# Mutations of a minibinder against a MarR family regulator

The target is a bacterial DNA-binding transcriptional regulator of the MarR family, and the sequence here may cover only one domain. Its binding site is a largely helical surface, rich in hydrophobic side chains and interspersed with polar and charged ones.

Target sequence: MDSNISEIYSLIQDLSWYFGNQGFDGECCEDLSLVEYMALKKVCAIKNITIQEIGAALNITKSGVSKVIDRLEEKDYVLREQSSEDGRVCCVKPTEKGLNAVKKISDRYSEYLMEVLDSIEKDLLVNIRDVMELLYKAIREKGYIK

The starting minibinder, 82 residues long: GPELTAENLDPDEWDRQFEEAYKDGDDDELERLLRVAKEFIAQSDDEEAVAKAQFYLQFYFFFFFFYFFFFGGSSLLEAFRN

In silico complex, binder last:
């Protein structure tokens, strides 16, 4: 294995381990699970998003999304709404509480990342963003290891 | 299938159940499966099974790291634009 590829692999493993534990250990997102936060963020970002659209975005089944939305609705972060054109289509909208929660969580982690990255030149930050985006897209398109 | 524990863990079955729980939006089961895998890794003498469980766990951590920070929440770039 090329030594550069081996080093990249090791760095990915270390970063994944470091940040993955924070997401799954419940430290990320107030009273929201990671999956709940991911769904709420989509609901806040996309006007009149449907259950099916959330499932496609997160790779979760329609029934799984419905369960996540039930929990978010119980916590008053979202509201379900039937489509006026098709009464079977369920749209999801954020409440003011939901919008505020996403903003608060996003601001907290953006502030953390800005402090971590503050010493890095801005041209280099752009390169880091582009490289991370390329890597993520390549992995997503390739899928999981068979 | 059977409820996995740290003593009976089969890494391939764990991976299948973890993906199913994620697709079902079952946060409680996801948390339980993570705890079981971490306990298995800490206590098992089966080096091959431990390595396989570690690989699966790291793969899911990698996926969620990128989704949390870059795909589902690219707030850093928006903060620089504002």
């Amino acid at each position: 294995m090329d030594s550069n590829i081996s080093e990249i692999y090791s760095l990915i493993q270390d970063l994944s381990w470091y940040f993955g534990n924070q997401g799954f250990d419940g430290e990320c997102c107030e009273d929201l699970s990671l999956v709940e936060y991911m769904a709420l963020k989509k609901v806040c970002a996309i006007k009149n998003i449907t259950i099916q659209e959330i499932g496609a975005a997160l790779n979760i089944t329609k029934s799984g999304v419905s369960k996540v939305i039930d929990r978010l609705e119980e916590k008053d972060y979202v509201l379900r709404e039937q489509s006026s054109e098709d009464g079977r289509v369920c749209c999801v909208k954020p409440t003011e509480k939901g919008l505020n929660a996403v903003k608060k969580i996003s601001d907290r982690y953006s502030e953390y990342l800005m402090e971590v990255l503050d010493s890095i030149e801005k041209d280099l930050l752009v390169n880091i963003r582009d490289v991370m985006e390329l890597l993520y897209k390549a992995i997503r398109e390739k899928g999981y290891i068979k | 299938g059977p409820e996995l524990t740290a003593e009976n863990l089969d890494p391939d079955e764990w991976d299948r159940q973890f993906e199913e729980a994620y697709k079902d939006g079952d946060d409680d089961e996801l948390e339980r499966l993570l705890r079981v895998a971490k306990e298995f890794i800490a206590q098992s003498d089966d080096e091959e099974a431990v390595a396989k469980a570690q690989f699966y766990l790291q793969f899911y951590f990698f996926f969620f790291f990128f989704y949390f920070f870059f795909f589902g929440g690219s707030s850093l770039l928006e903060a620089f634009r504002n």

The binder's phenylalanine-rich third helix supplies most of the starting interface, with its other three helices adding contacts alongside. All structures and binding outcomes here are computed predictions, not laboratory measurements. Each variant is built from and compared with the reference, meaning the best design so far.

## K38R

K38R is likely a wash for predicted binding, and it is not kept. In the binder's second helix, K38 hydrogen-bonds to target N21 and forms a salt bridge with target D25. Arginine retains the positive charge and both interactions, which probably explains the tie.

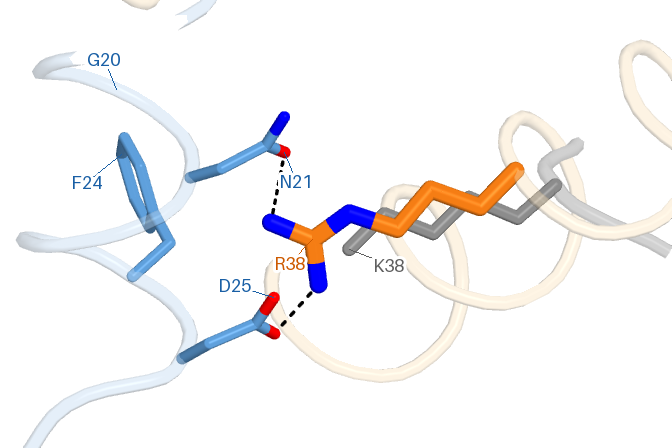
K38R near target N21, F24 and D25, with the old side chain in gray, the new one in orange and target residues in blue. The close-ups each come from a single predicted structure, whose polar contacts are dashed; the discussion ignores those that don't recur across predictions.

## F61V + F65D + L76A

Next to the reference, F61V + F65D + L76A is predicted to bind far worse and is dropped. In the reference, binder F61 covers target S16, W17, G20, N21 and F24, binder F65 meets target L15, S16, F19 and M132, and binder L76 rests against target L113. The variant cannot be placed reliably. Shrinking two hydrophobic side chains and putting a charge in nonpolar surroundings could each contribute.

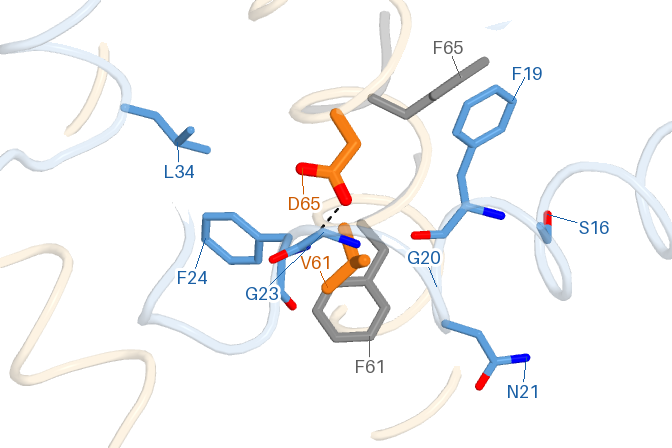
F61V and F65D with target S16, F19, G20, N21 and F24.

## F62L

F62L looks like a wash in the prediction, so the reference stands. Binder F62, in the third helix, touches target I12, S16 and I139, whereas leucine reaches only I12. New contacts elsewhere, including binder I41 against target W17, may offset the smaller footprint.

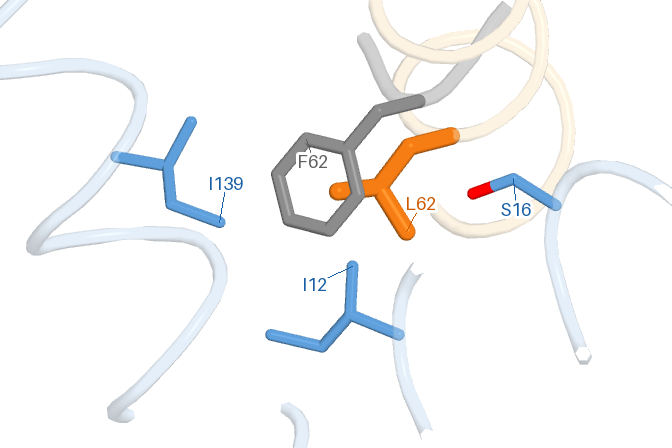
F62L beside target I12, S16 and I139.

## D24H + Q58S + F71Q

With D24H + Q58S + F71Q, predicted affinity falls, and the mutations are discarded. Binder D24 only grazes the target, but binder Q58 hydrogen-bonds to target Q13 and leans on W17, and the binder's loop residue F71 lies against target Y136 and R140. Serine has less reach and glutamine lacks a ring, though without a dependable pose neither explanation can be checked.

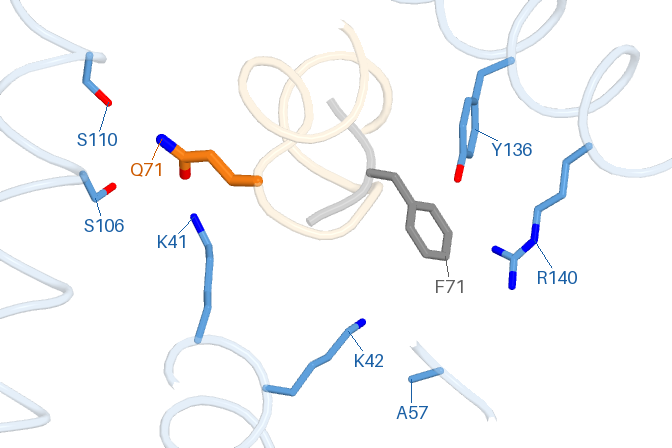
F71Q, with the variant laid onto the earlier design's pose, among target residues including K42, Y136 and R140.

## D24Q + G25H + F71I

Variant D24Q + G25H + F71I is predicted to be strongly affinity-lowering and is set aside. No trustworthy pose emerges. Binder G25 links the first two helices and hydrogen-bonds through its backbone to target R71. Glycine permits turns that other residues strain to make, so its loss is a plausible cause, but the other two mutations cannot be excluded.

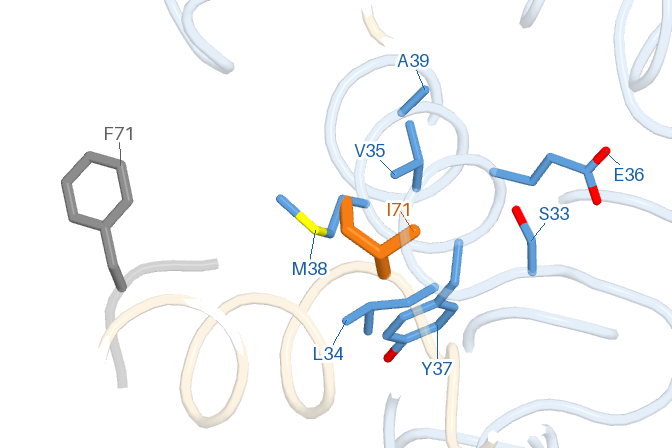
F71I, with the variant laid onto the earlier design's pose, shown with target S33 through A39.

## F65D + F66Y + F68Y

In the modelled complex, F65D + F66Y + F68Y binds less favorably than the reference, which stays. All three positions lie in the third helix: binder F65 faces target F19 and M132, binder F66 faces target M132 and Y136, and binder F68 faces target L34, Y37 and Y109. The variant's placement is uncertain, but a carboxylate and two hydroxyls may be costly to bury there.

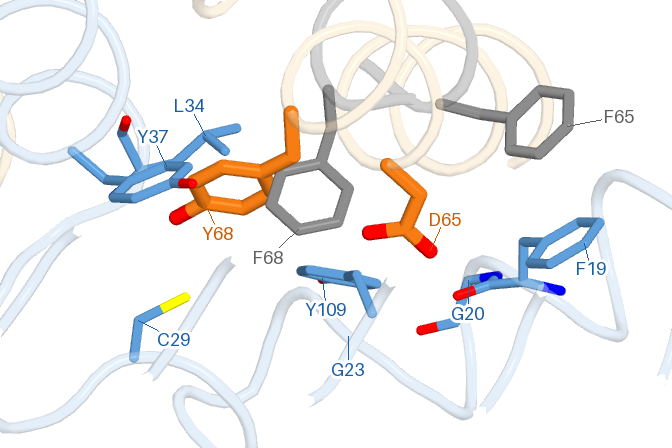
F68Y and F65D with target F19, L34, Y37 and Y109.

## L34Y + F69L

L34Y + F69L is likely neutral for predicted binding and is not carried forward. Binder Y34 keeps the contact with target F24 and adds hydrogen bonds to N21 and D25. Binder position 69 trades target F19 and L113 for C28 and Y37. The pose shifts, and binder R35 replaces K38 in the salt bridge with target D25. Gains and losses appear to cancel.

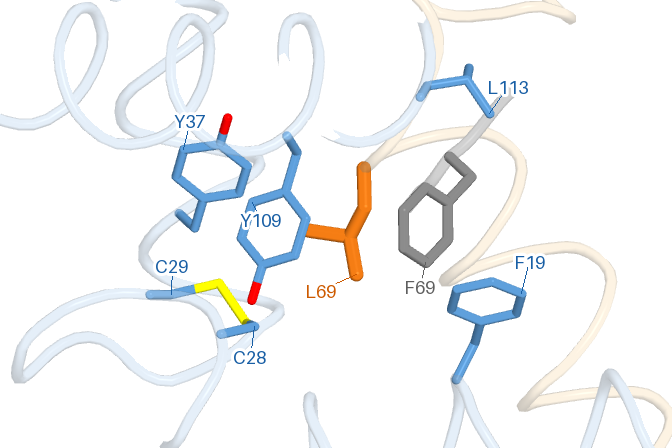
F69L among target F19, C28, Y37 and L113.

## D27H + F61Y

Compared with the reference, D27H + F61Y is predicted to bind worse and is rejected. Binder D27, in the second helix, hydrogen-bonds to target S33 and pairs with R71, though it also sits near the target's like-charged E36. Histidine gives up the negative charge, while the hydroxyl of binder Y61 may crowd a snug site. With no reliable pose, both remain possible causes.

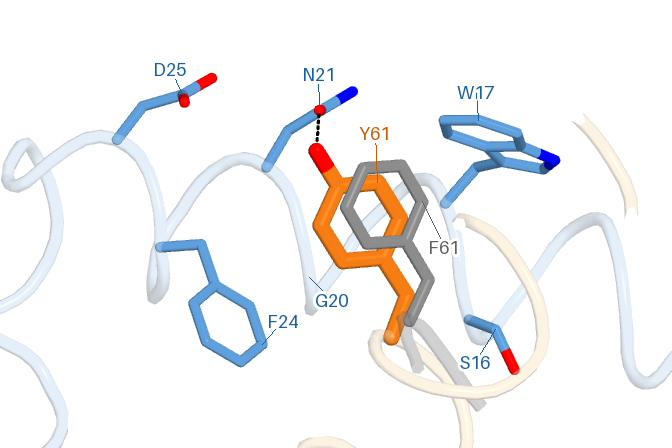
F61Y with target S16, W17, G20, N21 and F24.

## Y67N + S75D

Y67N + S75D looks like an improvement in the prediction and becomes the reference. Binder Y67 touches target M38 and L58, while asparagine keeps only M38. In the fourth helix, binder D75 loses serine's hydrogen bond to target S106, and the backbone bond from binder G72 to target K41 also goes. These losses do not explain the gain.

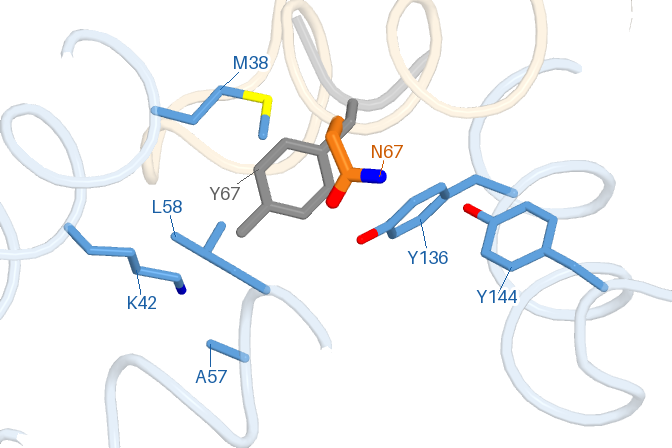
Y67N with target M38, K42, A57 and L58.

## Y22F + F64M + N82M

When the binder takes on Y22F + F64M + N82M, its computed affinity falls sharply, and the reference is retained. In the first helix, binder Y22 nestles against target V35, L58 and I60 and hydrogen-bonds to the L58 backbone, which phenylalanine's side chain cannot do. Binder F64 contacts target F24, L34 and M38, while binder N82 has no lasting partner. The first two mutations are the likelier causes, although the variant's pose is unresolved.

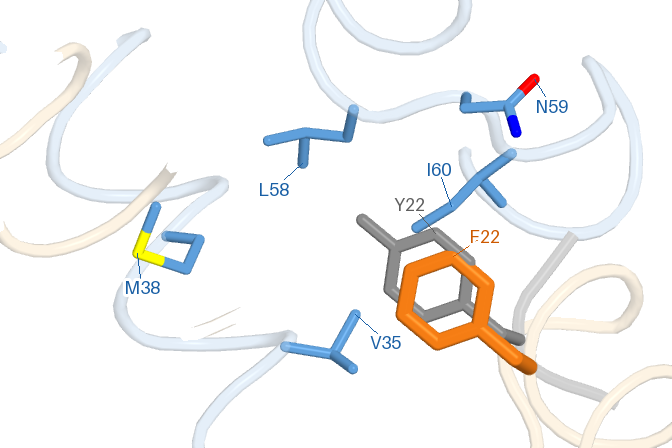
Y22F beside target V35, M38, L58 and I60.

## L34H + K38R + F71G

Variant L34H + K38R + F71G is predicted to be affinity-enhancing, and all three mutations are carried forward. Binder H34 stays against target F24 and adds a hydrogen bond to N21. Binder R38 keeps the salt bridge with target D25 but lacks lysine's bond to N21. Binder F71, which in this reference lies against target K42, A57 and L58, becomes a glycine that just brushes K42. Since K38R alone ties earlier, the new hydrogen bond or a freer loop may be responsible, but neither is tested separately.

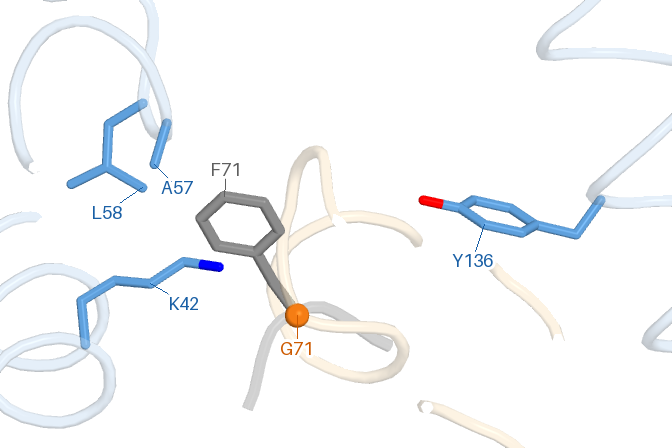
F71G with target K42, A57, L58 and Y136.

## D24L + F68W + F80A

Modelled with the target, D24L + F68W + F80A binds less favorably than the reference and is not kept. Binder position 24 remains marginal. Binder W68 retains target L34, Y37 and Y109 and also reaches G23, C28 and C29, while binder A80 loses the fourth helix's phenylalanine contact with target R129. Crowding by tryptophan or the lost ring could outweigh the added contacts.

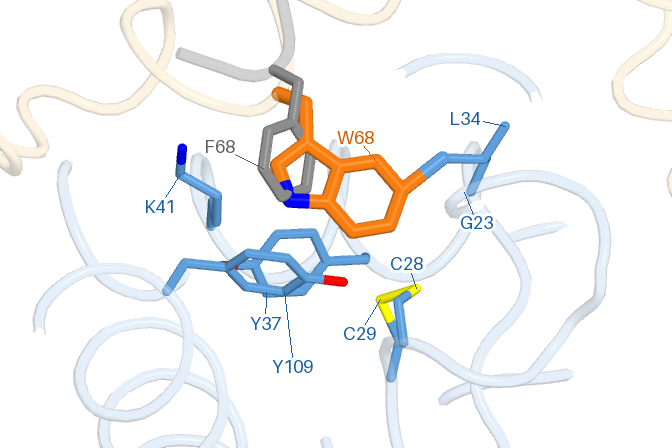
F68W among target G23, C28, C29, L34, Y37 and Y109.

## F68V

F68V is likely an improvement in predicted binding, and it joins the reference. Valine keeps target Y37 and the backbone hydrogen bond to K41, exchanging L34 and Y109 for F19 and M38. Binder F69, A79 and F80 gain contacts with target Y109, S110 and L125, respectively. This lone mutation earns the credit, perhaps because a smaller side chain lets neighboring residues settle against the target.

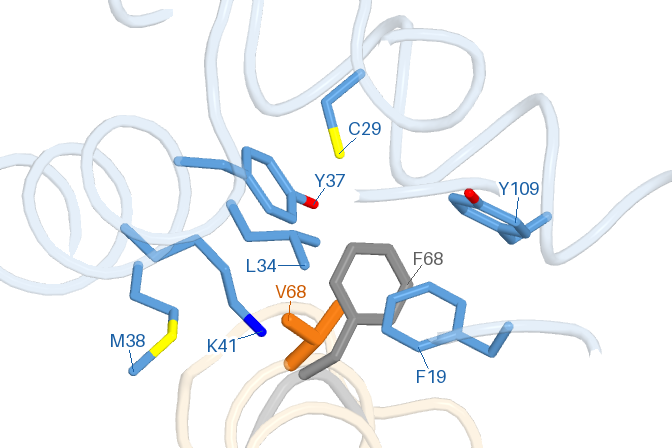
F68V among target F19, L34, Y37, M38, K41 and Y109.

## K23Q + Q58G + S74G

Against the reference, K23Q + Q58G + S74G is predicted to bind far worse and is dropped. Binder Q23 preserves the backbone hydrogen bonds to target T61, and binder position 74 has little contact to lose. Binder G58 gives up glutamine's packing and hydrogen bond with target Q13, and glycine may also loosen the third helix. The pose shifts, separating binder D15, F55 and F59 from target K146.

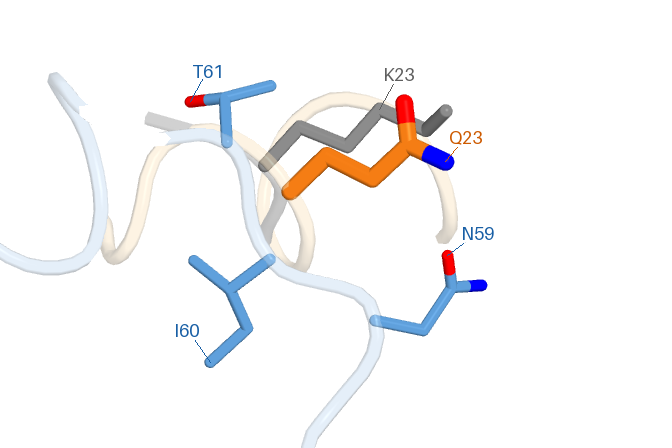
K23Q beside target N59, I60 and T61.

## F64D

Frankly, F64D looks like a large step backward in the prediction, and phenylalanine stays. Binder F64 sits against target F24, L34 and M38. The variant has no credible pose, probably because aspartate removes the ring and brings a charge to a hydrophobic patch that cannot compensate for it.

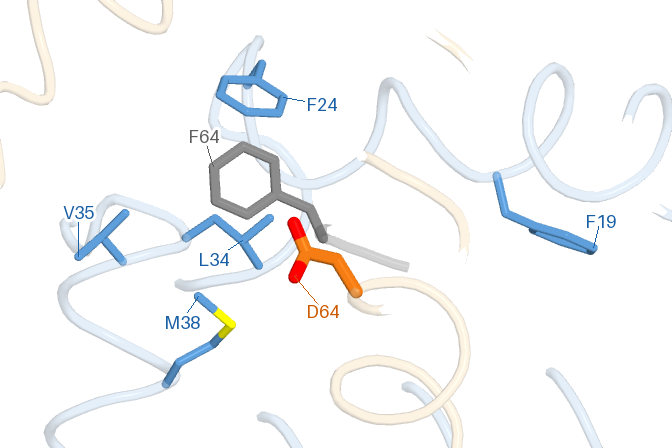
F64D with target F19, F24, L34, V35 and M38.

## K23Q + Q58G + G71L

With K23Q + Q58G + G71L, expected affinity drops steeply, leaving the reference unchanged. Binder Q23 again holds target T61, and binder G58 again loses target Q13. Binder L71 touches target K41 in place of glycine's backbone bond to K42, and salt bridges from binder D15 and E19 to target K146 disappear. The repeated K23Q + Q58G pair is the likely cause. Local contacts point toward Q58G, but neither mutation is tried alone.

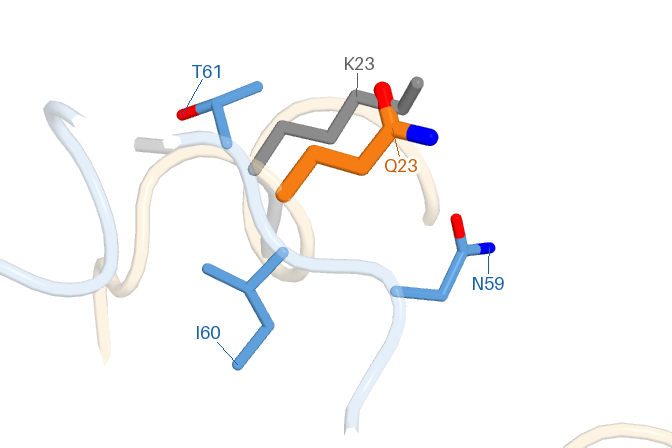
K23Q with the target's N59, I60 and T61.

## E31R + G73D + S74G

Variant E31R + G73D + S74G is computed to be affinity-enhancing and becomes the reference. Binder position 31 only skims target F24 before and after, and binder loop positions 73 and 74 lose their faint contacts. Elsewhere, binder F66 gains target M132, while contacts with target S110, Y144 and K146 are lost. The contacts offer no clear explanation, and the effect may be indirect, through charge or loop shape.

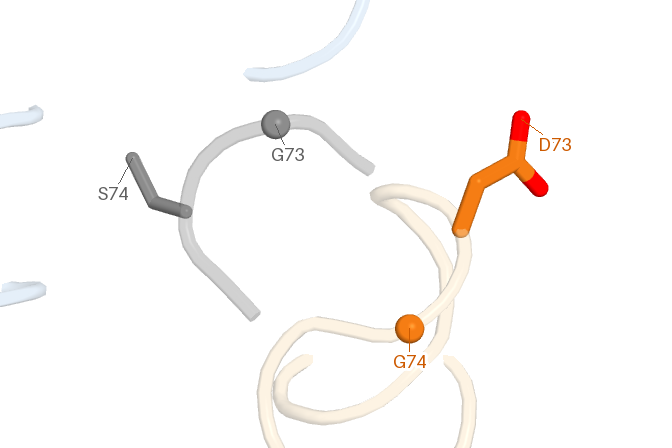
S74G and G73D, with the old binder laid onto the new pose and no target residue close enough to draw.

## The resulting design and what the target favors

The best design carries E31R + L34H + K38R + Y67N + F68V + F71G + G73D + S74G + S75D. It is predicted to bind far better than the start, with a confidently modelled interface.

Final sequence: GPELTAENLDPDEWDRQFEEAYKDGDDDELRRLHRVAREFIAQSDDEEAVAKAQFYLQFYFFFFFFNVFFGGDGDLLEAFRN

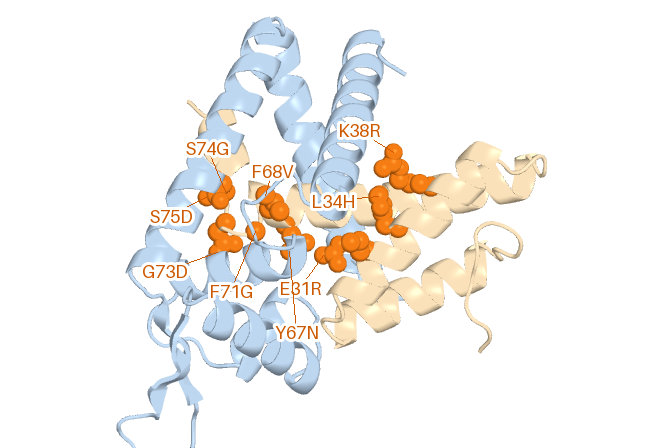
The whole final complex, with the target in pale blue, the binder in pale orange and side chains that differ from the start as orange spheres.

The predictions favor a hydrophobic third helix at the heart of the interface. Binder F61 and F64 cover the target around W17, F24, L34 and M38, while binder F62, F65, F66, F69 and F70 extend across target I12, F19, L113, M132 and Y136. Leucine is tolerated at binder position 62, and valine is preferred to phenylalanine at 68. Binder L76 and F80 continue this nonpolar surface.

Around that core, the favored design keeps specific polar partners: binder Y22 with the backbone of target L58, the backbones of binder K23 and G25 with target T61 and R71, binder D27 with target S33 and R71, binder H34 with target N21, and a positive residue at binder 38 with target D25. It also keeps binder Q58 against target Q13 and W17, and does without aromatic rings at binder 67 and 71.

The clearest thing to avoid is aspartate at binder 64. On evidence from combined mutations only, the predictions also discourage aspartate at 65, tryptophan at 68, shortening Q58 or F80, and replacing Y22, G25, D27 or F61.